Designing a minibinder for DinB

The target is damage-inducible protein DinB from Candidatus Thorarchaeota, possibly a single domain of it: MMSCIEMLFDHNLACREPLLQALEQMSRDRLLDDLGVGKGSIRNILAHLVNTERYWISVLDESEPEYIEPASLNDVQSIRTIWSKIHEKTRDFIANLNDVKLHHVKSVSWGNQTVSFTVAKALLHMINHETHHRGLLAGLMRLEGIEPPDFNML

The starting binder: MFDFSNFTPDNFDEYLEELKRYFGSKPSGYDFEEAREYLRAMAEYLGLDEDEFDDFVDEFEEALTEFMVDLYVD

Predicted complex (target, then binder):
Amino acid sequence: MMSCIEMLFDHNLACREPLLQALEQMSRDRLLDDLGVGKGSIRNILAHLVNTERYWISVLDESEPEYIEPASLNDVQSIRTIWSKIHEKTRDFIANLNDVKLHHVKSVSWGNQTVSFTVAKALLHMINHETHHRGLLAGLMRLEGIEPPDFNML
Amino acid sequence: MFDFSNFTPDNFDEYLEELKRYFGSKPSGYDFEEAREYLRAMAEYLGLDEDEFDDFVDEFEEALTEFMVDLYVD
């Protein structure tokens, strides 16, 4: 189980820099423009990926990181910098996992609702969530006239 | 850091958004009594009676769930 999870995280990580480099072709105005889909702008989708990774790792390692306002991230370089920082925390958490720890149950409570999941399920959510939004970004990039990188695993 | 002791009518929307982020970002879980304390200042501004305040708290908890889903699941 652990080796499959690591392979999927490694692929997501390998996709990030090619994605960001391609988006550097986009003007700031186009990066921030509300496109009416997903989280609004391409910047907002990227900020969402950063915040989602940060949040679920903080749940798993029982830390309390600050929320990163999307409006504070206004160019690709600022996104690259903060995402790299958040990923260092993710890498450190993953480095201390094993198959036994993957089966540990965690929970979160949002108002009066409690959601329970295994560590493995939370990690798979993070992986699948990034892949989902990367597909949306690839579509949006084509509509903006930018060829997205090849994101295939094979 | 947002100052939760300083509710004003001018910061109503920002105050509410920051409360949702604050309580939703707690890995240890939601503190209902702490949330009620912060919501009292907003309810006083809105002129809510006791029954309306209880409804306001219920609405906040539902809104918090929707906010967290949008922020970290979708």

All structures here are computed, as is every verdict on whether a mutation strengthens, weakens or preserves binding; nothing was measured.

Design 1. Which direction does binding move with S28→H + F32→E? Prediction: nowhere much. Binder position 28 is in a loop and 32 is in helix 2, and neither keeps steady contact with the target before or after. The binder's Y30 and E61 pick up contacts with target S109 and N112 respectively, to no clear benefit. The starting design remains the incumbent.

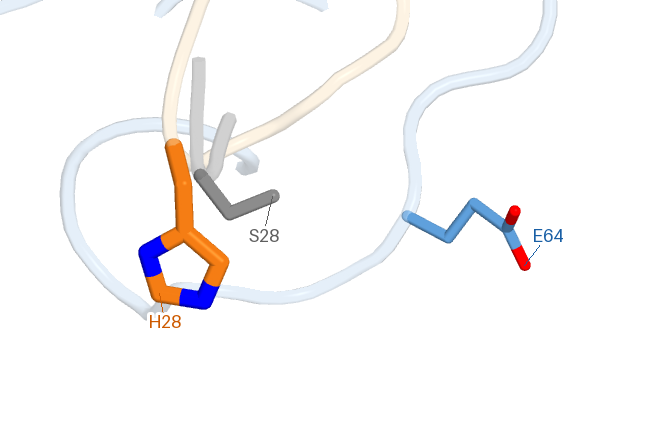
S28→H near target E64, with the old side chain gray, the new one orange and target residues blue. Dashes in these pictures mark polar contacts in a single prediction; the description keeps to bonds found in a majority of the models.

Design 2. Will V73→S + D74→N let the binder engage the target more strongly? Prediction: no, far less strongly. In the incumbent, V73 ends helix 3 by resting on target W110, and the backbone of the terminal D74 hydrogen-bonds to target H48, H129 and H133. The variant has no reliable placement on the target. A small, polar serine may be a poor partner for tryptophan, though the two mutations cannot be separated here. Both are dropped.

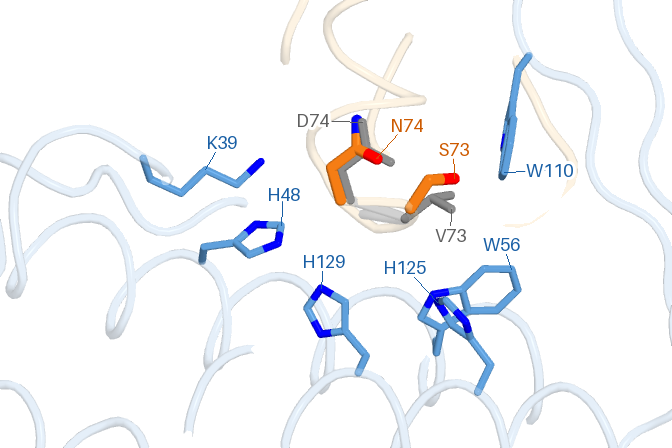
V73→S + D74→N among target K39, H48, W56, W110, H125 and H129.

Design 3. Is L64→Y + Y72→F favorable or unfavorable for binding? Prediction: unfavorable. Both sit in helix 3, where L64 lies against target W110 and Y72 against N51 and Y55. Position 64 gains bulk while 72 loses its hydroxyl. Either could be costly, and the modelled complex is too uncertain to say which. The incumbent stays.

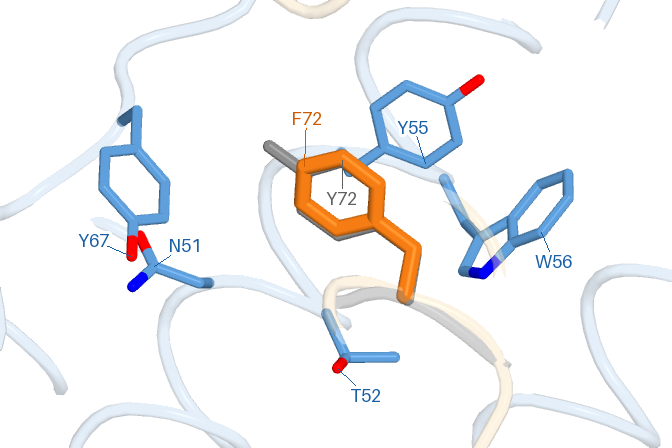
Y72→F beside target N51, T52, Y55, W56 and Y67.

Design 4. Does D70→N + V73→P reduce the binder's hold on the target? Prediction: yes, greatly, and no dependable binding mode remains. Neutral asparagine cannot keep the salt bridge that D70, in helix 3, makes with target K39. Proline, lacking an amide hydrogen, may also distort the helix end that meets target W110. Neither mutation is kept.

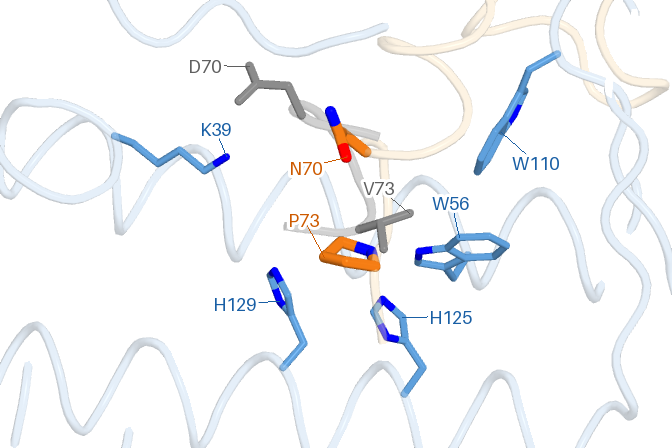
D70→N + V73→P laid onto the incumbent's pose, near target K39, W56, W110, H125 and H129.

Design 5. Which way does binding go with S25→T + D74→N? Prediction: upward. In helix 1, S25 only grazes target Y55, whereas T25, with its extra methyl group, packs against target Y67. N74 keeps the hydrogen bonds to target H48, H129 and H133, which come from its backbone. Elsewhere, binder E18 no longer sits near the like-charged target E69, though R21 and L64 lose some packing. Neither mutation can claim the gain alone, but tolerance of N74 casts suspicion on V73→S in design 2. This is the new incumbent.

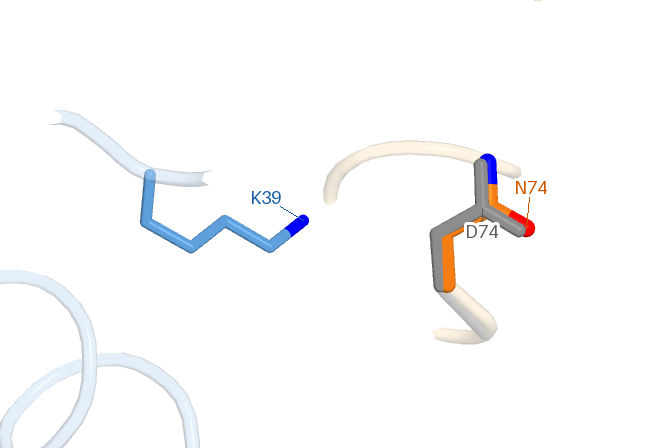
D74→N with target K39.

Design 6. Will R21→Y + F32→E make the binder engage more strongly? Prediction: yes, more strongly. R21, in helix 1, forms a salt bridge with target E69. Tyrosine replaces it with a hydrogen bond and lays its ring against both E69 and target Y67. E32 stays clear of the target, so the tyrosine is the likelier contributor, although it is not tested alone. Both mutations carry forward.

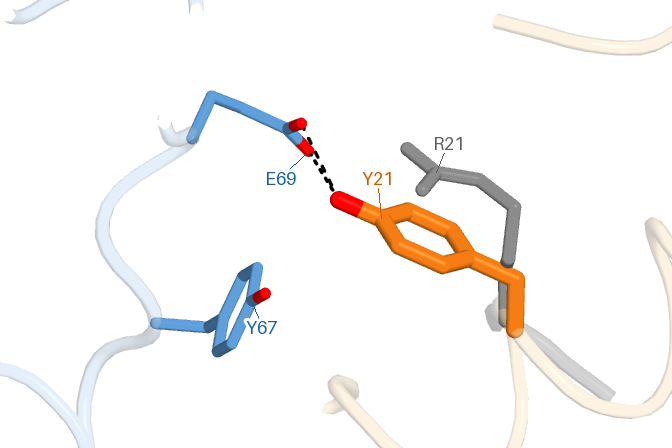
R21→Y beside target Y67 and E69.

Design 7. Does L71→I + Y72→E count as favorable or unfavorable? Prediction: very unfavorable. These helix 3 neighbors both touch target Y67 in the incumbent, and Y72 also lies on Y55. Their backbones hydrogen-bond to target H48 and W56 respectively. The variant cannot be placed with confidence, perhaps because glutamate brings a charge into an aromatic patch, or because isoleucine branches close to the backbone. The incumbent stands.

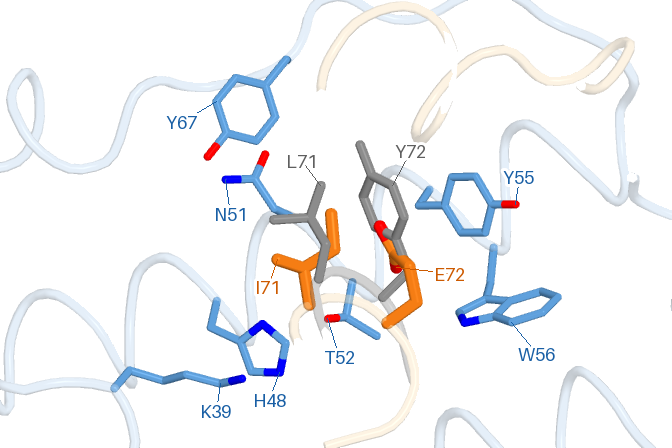
L71→I + Y72→E among target K39, H48, N51, Y55, W56 and Y67.

Design 8. Does Y30→F + Y72→E loosen the binder's grip? Prediction: yes, severely, leaving no trustworthy model of the complex. Y30, a loop residue resting on target G111, gives up only its hydroxyl, while Y72 again trades a ring for a charge. Glutamate is shared with design 7, making it the stronger suspect. Both mutations are discarded.

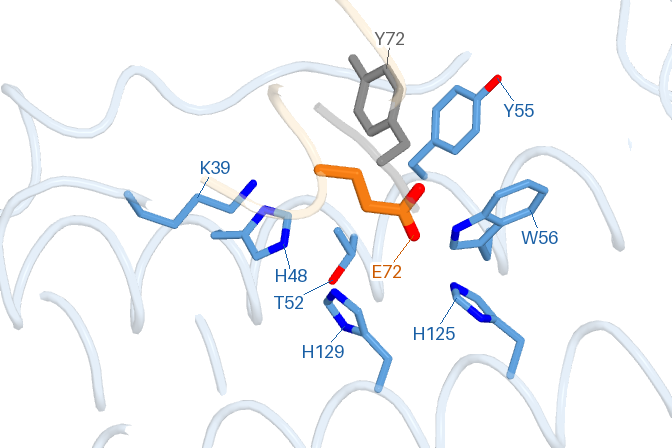
Y72→E laid onto the incumbent's pose, near target K39, H48, Y55, W56, H125 and H129.

Design 9. Where does binding move with Y72→I? Prediction: sharply downward, with no well-defined pose. This lone mutation shows that a hydrophobic side chain is not enough at 72. A short, branched one probably cannot cover target Y55 and Y67 as the flat tyrosine ring does. Y72 stays.

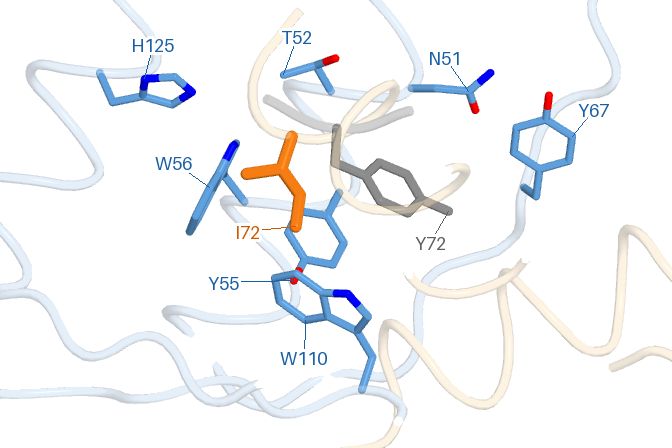
Y72→I among target N51, Y55, W56, Y67, W110 and H125.

Design 10. Will E61→L + T65→A strengthen the engagement? Prediction: no, it stays about as strong. Both positions in helix 3 face target residues 110–113. L61 packs on G111 and N112 just as glutamate does, suggesting that the charge matters little. A65 loses threonine's hydrogen bond to the W110 backbone, but packs against that residue and still touches Q113. The incumbent is unchanged.

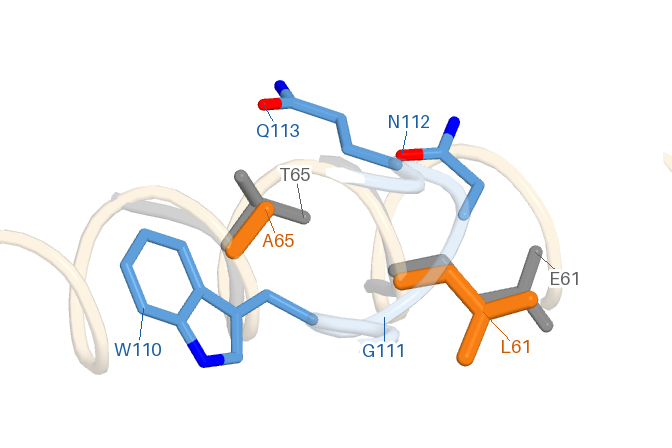
E61→L + T65→A beside target W110, G111, N112 and Q113.

Design 11. Is S28→H + Y72→L good or bad for binding? Prediction: very bad, and the binder's position becomes uncertain. S28 merely brushes target E64, and histidine there was part of the neutral design 1. That points to leucine at 72, which, like isoleucine, has no ring to offer target Y55 and Y67. Neither is adopted.

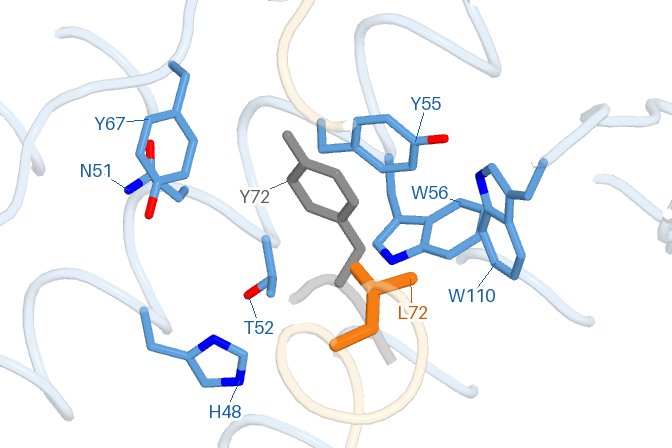
Y72→L laid onto the incumbent's pose, near target H48, N51, Y55, W56, Y67 and W110.

Design 12. Does P27→F + E61→M + Y72→I reduce how well the binder holds on? Prediction: yes, the hold is reduced. In the loop after helix 1, P27 touches target E64, while F27 reaches N51, Y55, P65 and Y67. M61 keeps its packing and adds a backbone hydrogen bond with target N112. I72 contacts target Y55 and W110 but not Y67. The loss is smaller than with Y72→I alone, so the other mutations appear to compensate in part. The incumbent remains.

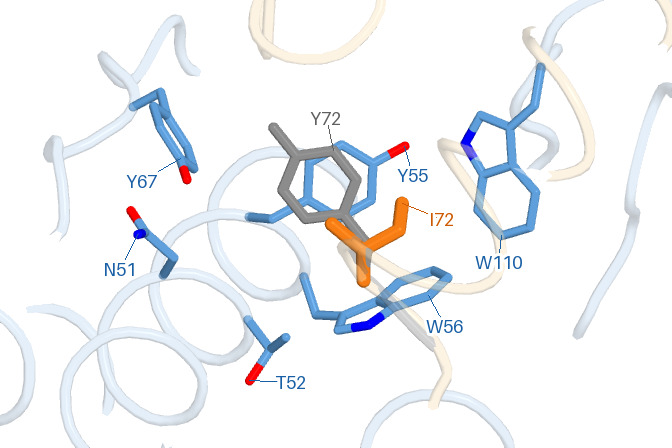
Y72→I beside target N51, T52, Y55, W56, Y67 and W110.

Design 13. Which direction does binding take with E66→D? Prediction: it stays roughly flat. Although binder position 66 is in helix 3, neither residue makes lasting contact with the target, and the shorter side chain keeps the same charge. E66 is retained.

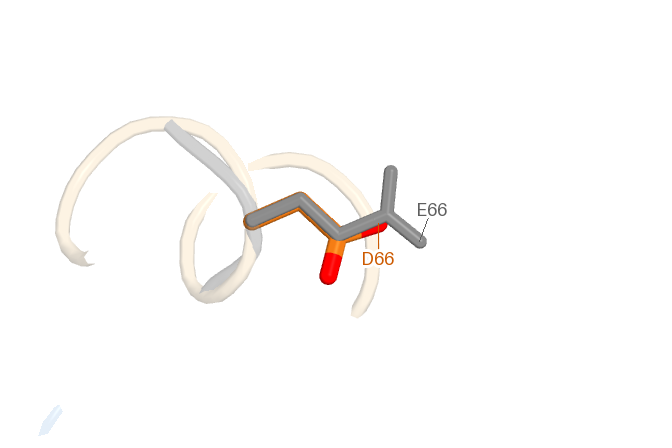
E66→D, with no target residue close enough to draw.

Design 14. Will P27→Y + E61→N + Y72→I give stronger engagement? Prediction: no, far weaker. Compared with design 12, the ring at 27 gains a hydroxyl and the side chain at 61 is shorter and more polar. This pair apparently fails to offset isoleucine at 72, but without a credible pose the contacts cannot explain why. The incumbent stays.

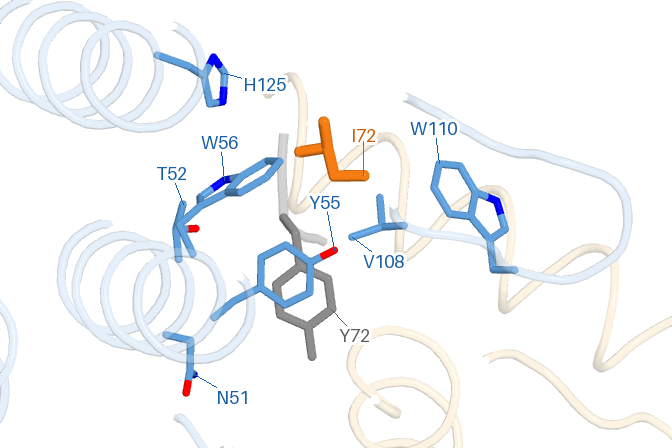
Y72→I among target N51, Y55, W56, V108, W110 and H125.

Design 15. Is G29→D + Y45→T + F67→E favorable or unfavorable? Prediction: favorable. These binder positions lie in a loop, helix 2 and helix 3 respectively, and none touches the target steadily before or after, so their own contacts do not explain the gain. The effect may be indirect: binder E61 and T65 gain hydrogen bonds to the backbone of target N112, and M68 packs on Y55, although Y72 leaves target Y67. All three mutations enter the incumbent.

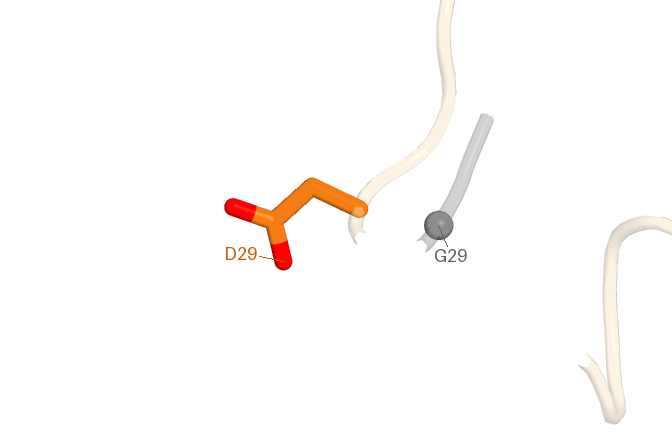
G29→D, with no target residue close enough to draw.

Design 16. Does P27→F weaken the binder's hold? Prediction: no, the hold becomes firmer. Where proline touches only target E64, phenylalanine spreads across R54, Y55, P65 and Y67, and binder S28 takes over the E64 contact. Binder V69 loses its contact with target W110, and Y72 a hydrogen bond to R54. The single mutation earns the credit, probably because its large ring buries aromatic and other nonpolar surface. It is kept.

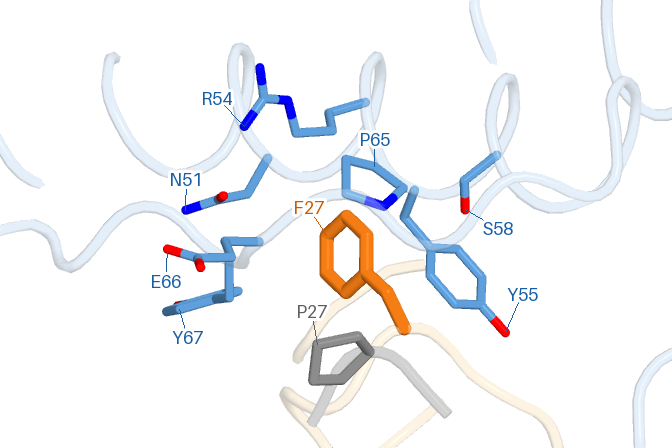
P27→F among target N51, R54, Y55, S58, P65, E66 and Y67.

Design 16 is the best overall and is predicted to bind far better than the start. It carries R21→Y + S25→T + P27→F + G29→D + F32→E + Y45→T + F67→E + D74→N: MFDFSNFTPDNFDEYLEELKYYFGTKFSDYDEEEAREYLRAMAETLGLDEDEFDDFVDEFEEALTEEMVDLYVN

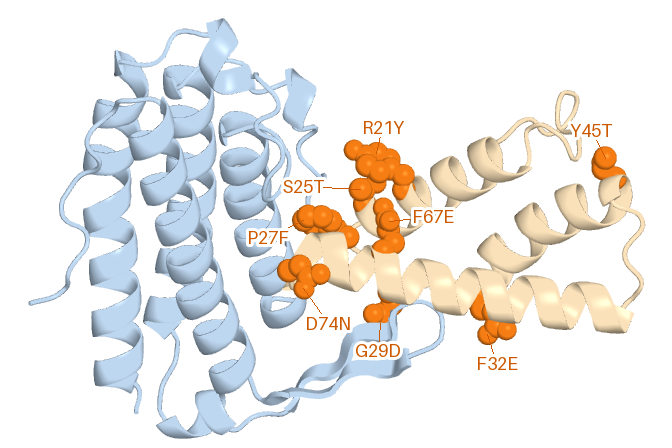
The final complex, with the target pale blue, the binder pale orange and side chains that differ from the start as orange spheres.

What does DinB want from a binder? The predictions favor aromatic rings around target Y55 and Y67: phenylalanine at binder position 27, and tyrosine at 72, which finally rests on Y55 and W56. Threonine at 25 against target Y67 and tyrosine at 21 against E69 also look helpful, though each arrives with a second mutation.

The favored designs keep hydrophobic M68 and V73 against target W110, while the binder's backbone at 70–74 hydrogen-bonds to target K39, H48, W56, H125, H129 and H133. Binder D29, Y30, E61 and T65 line target residues 109–113, where leucine at 61 with alanine at 65 also appears acceptable. Positions 32, 45, 66 and 67 make no steady contact and accept polar or acidic side chains.

Above all, the predictions argue against replacing Y72, since every design that does so fares worse, including the one with phenylalanine. Serine or proline at 73 also looks risky, although neither is tested alone.